The target was the protein component of ribonuclease P from Bacillota: MKKAYRIKKADEFTEIIKNRQFYKSKGIILYVRKRKEDIPRVGITVKKKIGNAVVRNKVKRQVRMMVQEIYSFEEDFDSILLIREDYLENDYKNNKNNLERIVKQVRIKK

The starting binder was a 123-residue nanobody (VHH): EVQLVESGGGVVQPGGSLRLSCAASGFDVDDDFTYWYRQAAGIERELIASIIDDGTTGYVDSVKGRFTISRDNSENTMYLQMNSLRAEDTGLYYCASYIISVDGNSFTQAEYWGQGTLVTVSS

Predicted complex (target, then binder):
Amino acid sequence: MKKAYRIKKADEFTEIIKNRQFYKSKGIILYVRKRKEDIPRVGITVKKKIGNAVVRNKVKRQVRMMVQEIYSFEEDFDSILLIREDYLENDYKNNKNNLERIVKQVRIKK
Amino acid sequence: EVQLVESGGGVVQPGGSLRLSCAASGFDVDDDFTYWYRQAAGIERELIASIIDDGTTGYVDSVKGRFTISRDNSENTMYLQMNSLRAEDTGLYYCASYIISVDGNSFTQAEYWGQGTLVTVSS
Repeated sequence: MKKAYRIKKADEFTEIIKNRQFYKSKGIILYVRKRKEDIPRVGITVKKKIGNAVVRNKVKRQVRMMVQEIYSFEEDFDSILLIREDYLENDYKNNKNNLERIVKQVRIKK
Repeated sequence: EVQLVESGGGVVQPGGSLRLSCAASGFDVDDDFTYWYRQAAGIERELIASIIDDGTTGYVDSVKGRFTISRDNSENTMYLQMNSLRAEDTGLYYCASYIISVDGNSFTQAEYWGQGTLVTVSS
């Protein structure tokens, strides 16, 4: 995932999460808001409960790969992906399928 | 119980420095989003600095290069190092955290604030 699409500021993370529009699946919660820039922005946060830093970094890398495969980067919403401990109960393919399903459910009112 | 307790405020001359501390309990400062706000008299509370779980920081333009947010995970404490202080930096400084708790089917999210610590920059 290109650096330009990554959410880099903590205040952007908080604004998206506090918008309280979210979609839940096993292992992944997707928070969204209406896109603020010309391109969609995506951030990833992994709860410490999932494991140590090595595990969390591996999970972040996997989720970035899923985002690259699922997103067109023309979406009309910004995203925060919160990864919870039951993510590890599925393999990569199943987690990707769950993410894709909830991404397709996103609707932004105009 | 989640608590945030600020300390380190005081009176300082222009050009001086202060280090604010925010001691956290009931959550880990590196597992959620934490940030500093300030409020001058008669003005709305302003977000000035933030830090997310991977240590990425953010600042508003008025404090960039002068203020540094950091944390010590072993002390469960967040800091705001304020250098080159100006009169317009006078105000009440709050630390805050937005905490997301996911345990099984339970899902909660809430924002928590400290009581504030006063910073006065005057000659």

The site combined a target helix bearing Ala10, Phe13, Thr14, Ile17 and Lys18 with strands bearing Phe22, Ile29, Tyr31 and Thr45. This partly nonpolar surface was accompanied by basic target residues, including Arg20, Lys47, Lys48 and Arg84. The nanobody engaged it mainly through its three complementarity-determining regions (CDRs). Numbering is sequential along each chain and does not follow an antibody scheme.

All structures and binding outcomes were computational predictions, and none was measured. Each round was compared with the baseline, the best design up to that point.

## Round 1: p.Asp54Gly

The CDR2 swap p.Asp54Gly decreased predicted affinity and was dropped. Asp54 had formed a salt bridge with target Lys60, which glycine cannot make. That loss may have contributed, but the variant could not be placed reliably on the target.

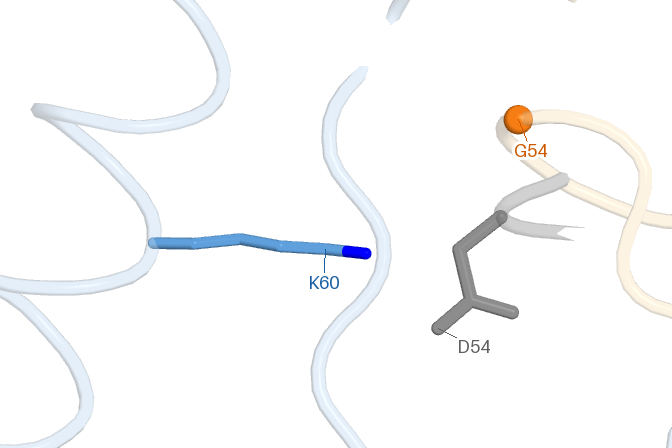
The swap p.Asp54Gly near target Lys60, with the old side chain in gray, the new residue in orange and the target in blue. These views use one predicted model apiece and draw its polar contacts as dashes; the text follows the consensus of the predictions, so the two can differ.

## Round 2: p.Thr34Met and p.Gln109Ser

Pairing p.Thr34Met in CDR1 with p.Gln109Ser in CDR3 gave a design that scored far below the baseline. Thr34 had no consistent target contact, whereas Gln109 had rested against target Arg20 and Tyr31 and hydrogen-bonded to the latter. The variant's binding geometry was uncertain, and this round alone could not separate the swaps.

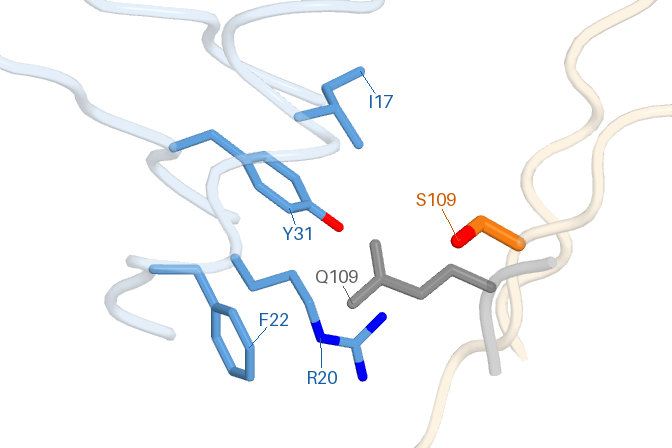
The swap p.Gln109Ser with target Arg20, Phe22 and Tyr31.

## Round 3: p.Gln109Ser

On its own, p.Gln109Ser also caused a large decrease in predicted affinity, again without a dependable pose. The swap at position 34 was therefore not needed for a large loss. Serine is polar like glutamine, but was probably too short to reach target Tyr31 or lie along Arg20.

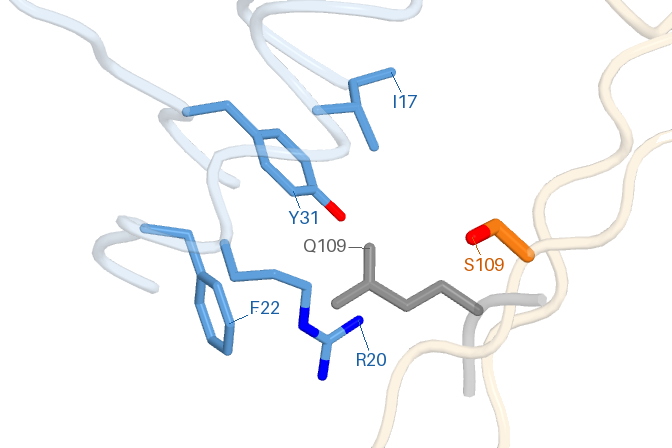
The swap p.Gln109Ser among target Ile17, Arg20, Phe22 and Tyr31.

## Round 4: p.Asp28Glu

Predicted affinity was essentially unchanged by p.Asp28Glu in CDR1, and the swap was not kept. Glutamate preserved the salt bridge to target Lys48, suggesting that the flexible lysine could accommodate either acid. Elsewhere, binder Gln109 lost its packing against target Arg20.

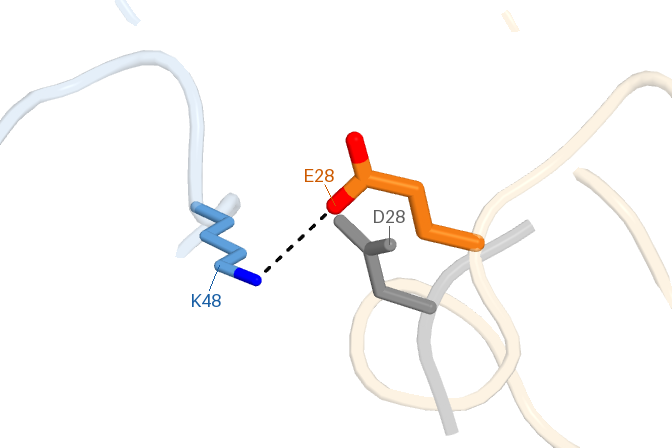
The swap p.Asp28Glu beside target Lys48.

## Round 5: p.Phe107Tyr

With p.Phe107Tyr in CDR3, the design scored far below the baseline. Phe107 had lain against the hydrophobic target residues Phe22 and Ile29. An added hydroxyl may have been costly to bury there, although no trustworthy pose was available to confirm this.

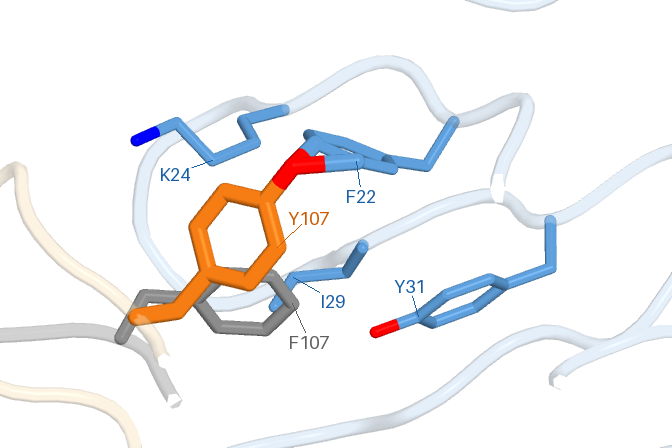
The swap p.Phe107Tyr with target Phe22, Lys24, Ile29 and Tyr31.

## Round 6: p.Asp53Pro

The CDR2 swap p.Asp53Pro increased predicted affinity and entered the baseline. Asp53 had hydrogen-bonded to target Thr45 and the backbone of Val46, whereas proline only grazed the stretch from Thr45 to Lys48. Binder Asp28 and Asp30 lost their salt bridges to target Lys48, while Asp31 gained one to target Lys49. These contacts did not readily explain the gain. Proline may have stiffened the loop or avoided the cost of partly burying a charge.

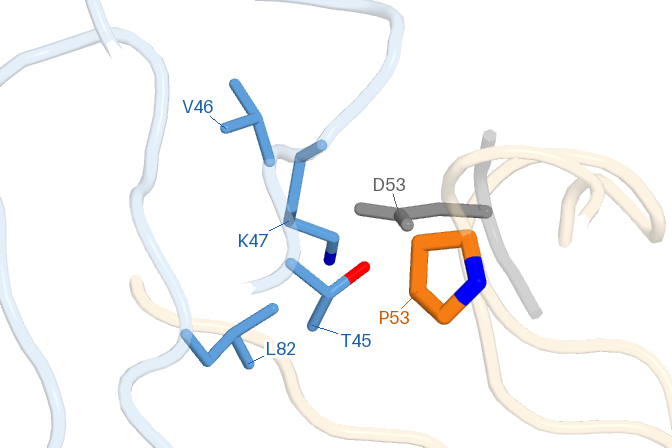
The swap p.Asp53Pro near target Thr45, Val46 and Lys47, with the old binder laid onto the new pose.

## Round 7: p.Phe107Trp

Enlarging the CDR3 ring through p.Phe107Trp decreased predicted affinity. In the new baseline, Phe107 sat against target Phe22 and Lys24, and tryptophan kept the same partners. The contacts gave no clear cause, though the bulkier ring may have fitted less well.

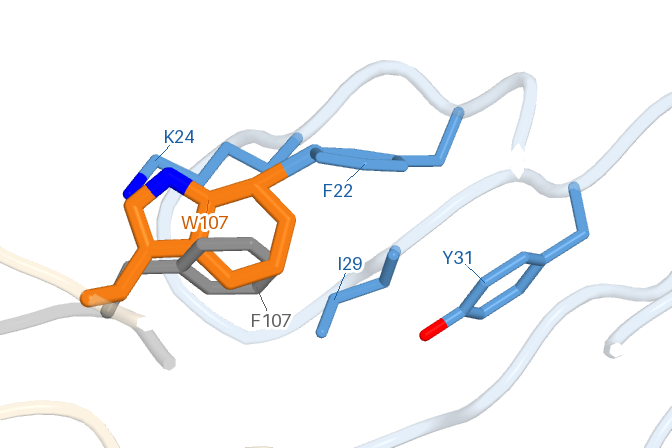
The swap p.Phe107Trp beside target Phe22, Lys24 and Ile29.

## Round 8: p.Asp32Asn and p.Asp54Gly

A variant carrying p.Asp32Asn in CDR1 and p.Asp54Gly in CDR2 scored above the baseline and replaced it. The aspartates gave up salt bridges to target Lys47 and Lys60, respectively. Asn32 only brushed Lys47, and Gly54 had no regular partner. However, binder Asp30 regained its bridge to target Lys48, and the Pro53 backbone gained a hydrogen bond to target Thr45.

Gly54 had been unfavorable in round 1, so its effect may have depended on the neighboring proline or been outweighed by Asn32. Neither swap could be credited alone.

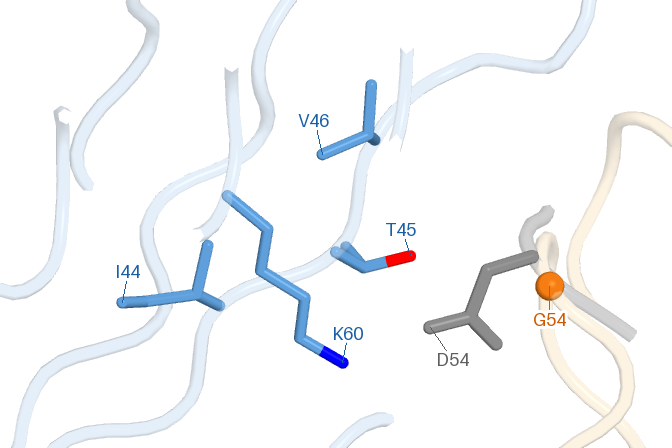
The swap p.Asp54Gly with target Thr45, Val46 and Lys60.

## Round 9: p.Phe33Gln and p.Gly58Phe

Predicted affinity decreased sharply when p.Phe33Gln in CDR1 accompanied p.Gly58Phe in CDR2. Phe33 had packed against target Ile17, and Gly58 had made only marginal contact with target Ala10 and Asp11. No reliable complex emerged. Lost hydrophobic packing, added bulk near the helix, or both could have been responsible.

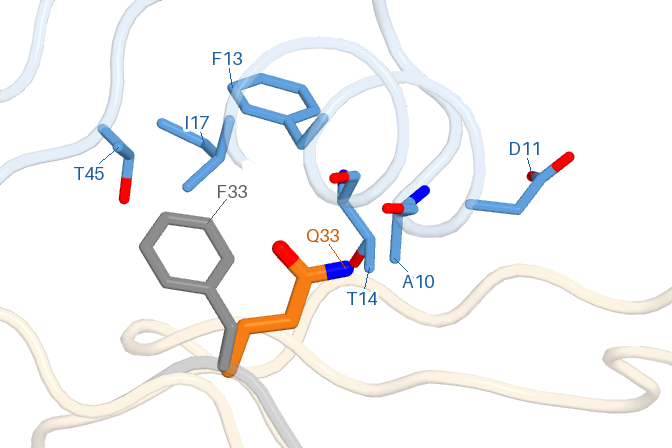
The swap p.Phe33Gln near target Phe13, Thr14 and Ile17, with the variant laid onto the earlier pose.

## Round 10: p.Ile52Leu

The conservative CDR2 swap p.Ile52Leu scored below the baseline. Both isomers contacted target Ala10 and Phe13, but the backbone hydrogen bond from binder Pro53 to target Thr45 disappeared. Moving the side-chain branch may have shifted the adjacent backbone.

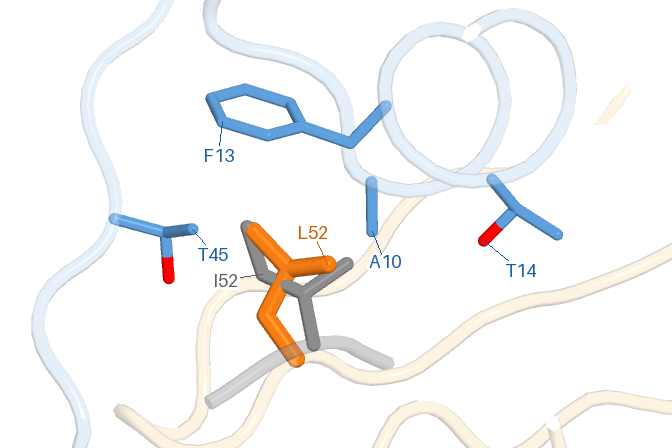
The swap p.Ile52Leu with target Ala10, Phe13 and Thr45.

## Round 11: p.Ile51Asp and p.Gly58Leu

Together, the CDR2 swaps p.Ile51Asp and p.Gly58Leu greatly decreased predicted affinity. Both original residues had only skimmed the target around Ala10, and the variant's placement was uncertain. A charge at position 51 may have disturbed the nanobody's own packing. Bulk at position 58 was also a candidate, as in round 9, but was never tested alone.

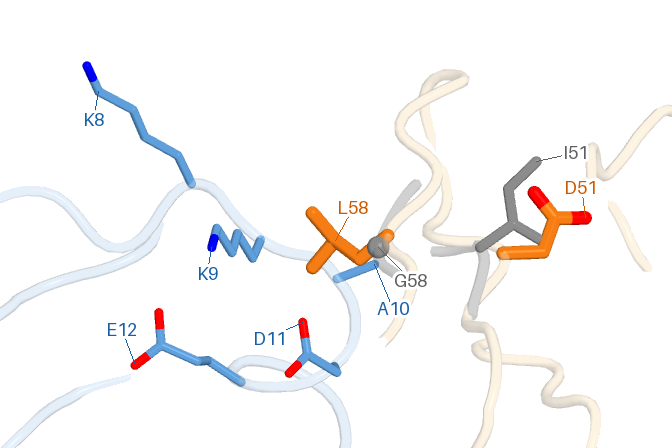
The swaps p.Ile51Asp and p.Gly58Leu near target Lys9, Ala10 and Asp11, with the variant laid onto the earlier pose.

## Round 12: p.Tyr98Phe

Removing a CDR3 hydroxyl through p.Tyr98Phe increased predicted affinity, and the swap was carried forward. The ring stayed against target Ile17, Lys18 and Arg20, while the hydrogen bond to Arg20 was lost. Binder Phe33 gained packing with target Thr45 and Leu82, and binder Ser50 formed a hydrogen bond to target Thr14. The less polar ring may have let the surrounding interface settle more closely.

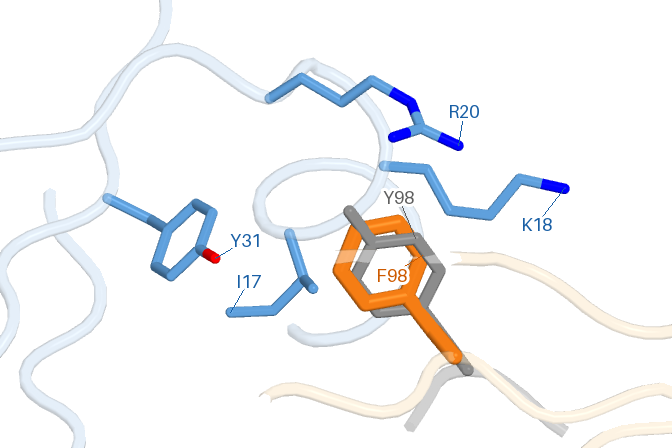
The swap p.Tyr98Phe among target Ile17, Lys18 and Arg20.

## Round 13: p.Ser50Leu and p.Thr57Phe

The design with p.Ser50Leu and p.Thr57Phe, both in CDR2, scored far below the new baseline. Leu50 still touched target Ala10 but could not reproduce serine's hydrogen bond to Thr14. Position 57 lost its backbone-to-backbone hydrogen bond with Ala10, and binder Phe33 and Ile52 both lost packing. The larger side chains may have unseated CDR2 from the helix, although their separate effects were unresolved.

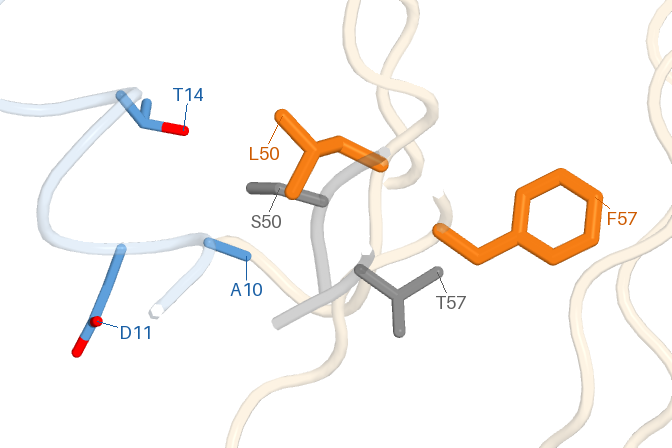
The swaps p.Ser50Leu and p.Thr57Phe with target Ala10, Asp11 and Thr14.

## Round 14: p.Thr57Glu and p.Phe107Trp

Combining p.Thr57Glu in CDR2 with p.Phe107Trp in CDR3 produced a large decrease in predicted affinity. Trp107 retained contact with target Phe22, Lys24 and Ile29, but Glu57 lost the backbone bond to target Ala10. Binder Phe33 also lost its packing with target Thr45 and Leu82. Since tryptophan had been unfavorable in round 7, both swaps may have contributed.

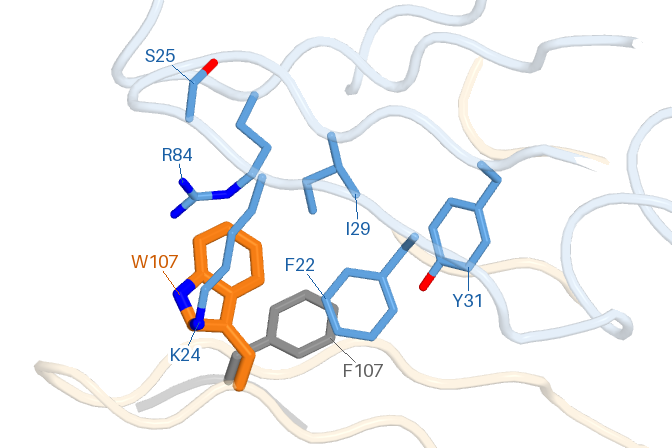
The swap p.Phe107Trp with target Phe22, Lys24, Ile29 and Arg84.

## Round 15: p.Tyr35Asn and p.Thr57Asp

The pair p.Tyr35Asn in CDR1 and p.Thr57Asp in CDR2 scored about level with the baseline and was not adopted. Tyr35 had leaned on target Thr14 and Lys18, whereas asparagine contacted only Thr14, adding a hydrogen bond to it. Asp57 lost the backbone bond to target Ala10. New packing of binder Pro53 with target Lys47 and of binder Glu111 with target Lys18 may have helped offset the losses.

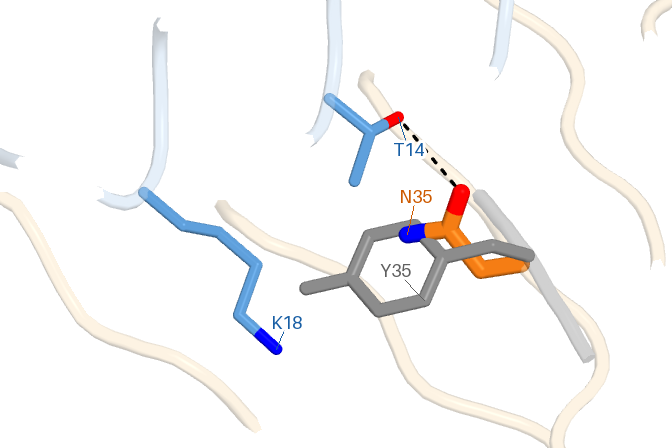
The swap p.Tyr35Asn beside target Thr14 and Lys18.

## Round 16: p.Phe98Tyr and p.Gln109Ser

In CDR3, the reversion p.Phe98Tyr together with p.Gln109Ser decreased predicted affinity steeply. Gln109 had hydrogen-bonded with target Arg20 and Tyr31 and packed against Arg20 and Phe22, and serine maintained none of this. Tyr98 kept its packing with target Ile17 but not with Lys18 or Arg20. The result agreed with rounds 3 and 12, which had separately favored Gln109 and Phe98.

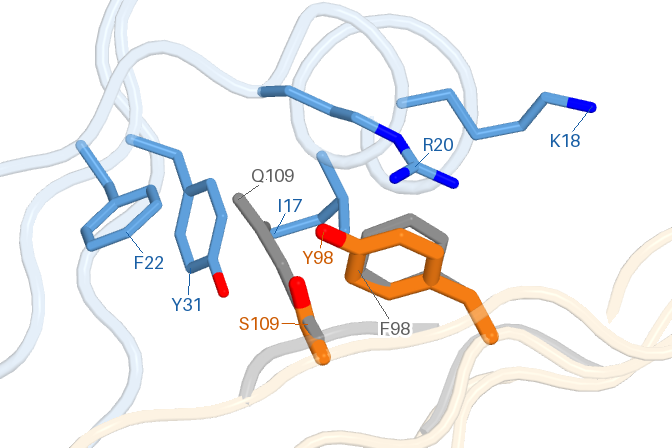
The swaps p.Phe98Tyr and p.Gln109Ser with target Ile17, Lys18, Arg20, Phe22 and Tyr31.

## Round 17: p.Thr57Ile

The single CDR2 swap p.Thr57Ile scored below the baseline. Like the other replacements at this position, isoleucine lost the backbone bond to target Ala10. Binder Phe33 again parted from target Thr45 and Leu82. Threonine may have helped align the backbone in a way that a similarly branched, nonpolar residue did not.

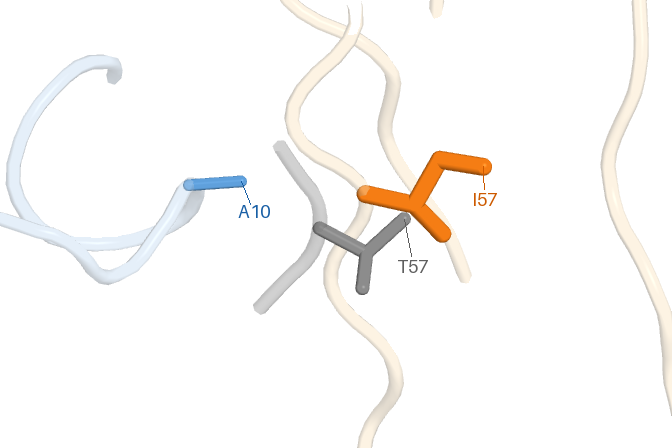
The swap p.Thr57Ile next to target Ala10.

## Round 18: p.Asp30Trp

After p.Asp30Trp in CDR1, predicted affinity decreased greatly. Tryptophan still lay against target Lys48 but could not form aspartate's salt bridge. Packing was also lost at binder Phe33 and between framework Leu47 and target Asp11, so the cost probably extended beyond the missing charge.

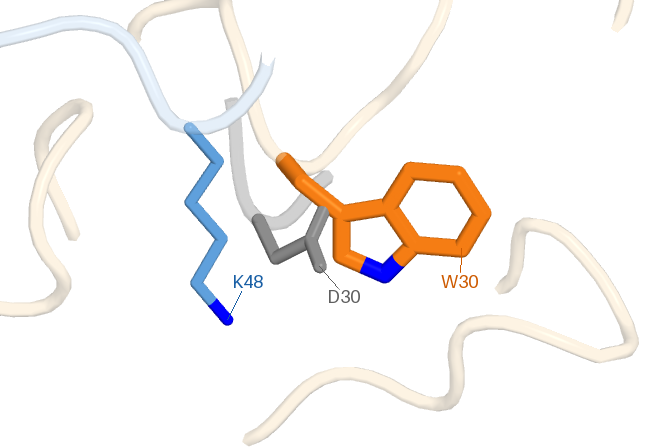
The swap p.Asp30Trp beside target Lys48.

## Round 19: p.Phe33Leu and p.Ser50Thr

With p.Phe33Leu in CDR1 and p.Ser50Thr in CDR2, the design scored far below the baseline. Leu33 touched target Thr14 and Ile17 but no longer reached Thr45 or Leu82. Thr50 kept the hydrogen bond to Thr14 and added packing, while binder Asp31 and Pro53 lost hydrogen bonds to the target. Loss of the ring's reach was a plausible cause, but neither swap was isolated.

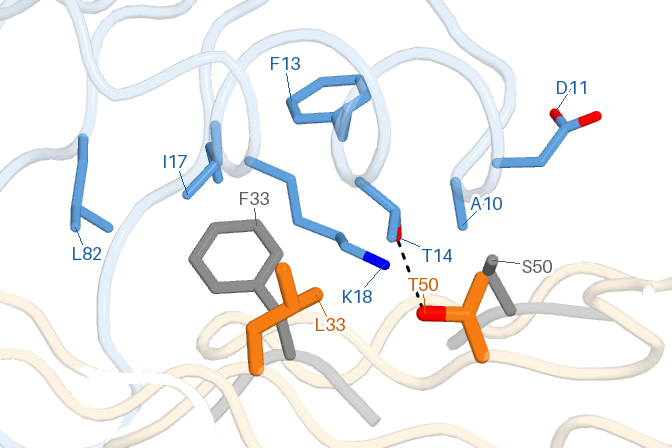
The swaps p.Phe33Leu and p.Ser50Thr with target Ala10, Thr14, Ile17 and Leu82.

## Final design and target preferences

The best design came from round 12 and scored far above the starting nanobody. It carried p.Asp32Asn, p.Asp53Pro, p.Asp54Gly and p.Tyr98Phe, and its interface was predicted with confidence.

Its sequence was: EVQLVESGGGVVQPGGSLRLSCAASGFDVDDNFTYWYRQAAGIERELIASIIPGGTTGYVDSVKGRFTISRDNSENTMYLQMNSLRAEDTGLYYCASFIISVDGNSFTQAEYWGQGTLVTVSS

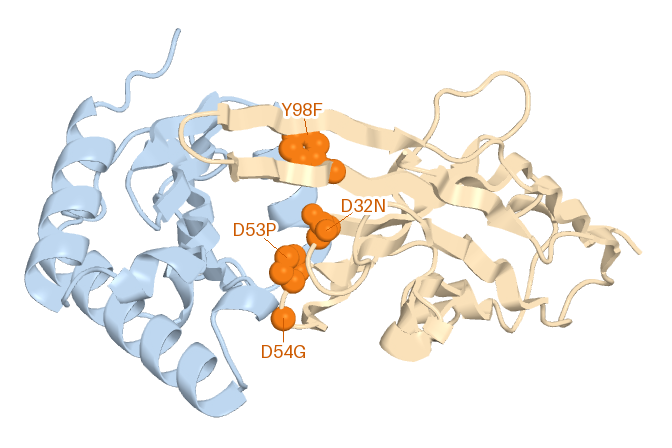
The final complex, with the target in pale blue, the binder in pale orange and side chains that differ from the start as orange spheres.

The predictions favored closely fitted nonpolar side chains over the target's helix and strands. Binder Phe33 spanned target Ile17, Thr45 and Leu82, and binder Ile52 met Ala10 and Phe13. Phenylalanine was preferred to tyrosine at binder position 98, against target Ile17, Lys18 and Arg20. It was preferred to both tyrosine and tryptophan at position 107, against target Phe22, Lys24 and Ile29.

Among polar binder residues, the clearest preference was for glutamine at 109, long enough to hydrogen-bond with target Tyr31 while lying along Arg20. The best design also retained an acid at 30 facing target Lys48, a small hydroxyl at 50 facing Thr14, and threonine at 57 with its backbone paired to Ala10.

Although the site was rich in lysine, the predictions did not simply reward negative charge: replacing the aspartates at binder positions 32, 53 and 54 accompanied higher predicted affinity. They argued against shortening Gln109, enlarging Phe107, changing the branching of Ile52 or putting tryptophan at 30. Less directly, because the evidence came from paired swaps, they also discouraged removing the ring at 33, placing a charge at 51 or adding bulk at 50 and 58.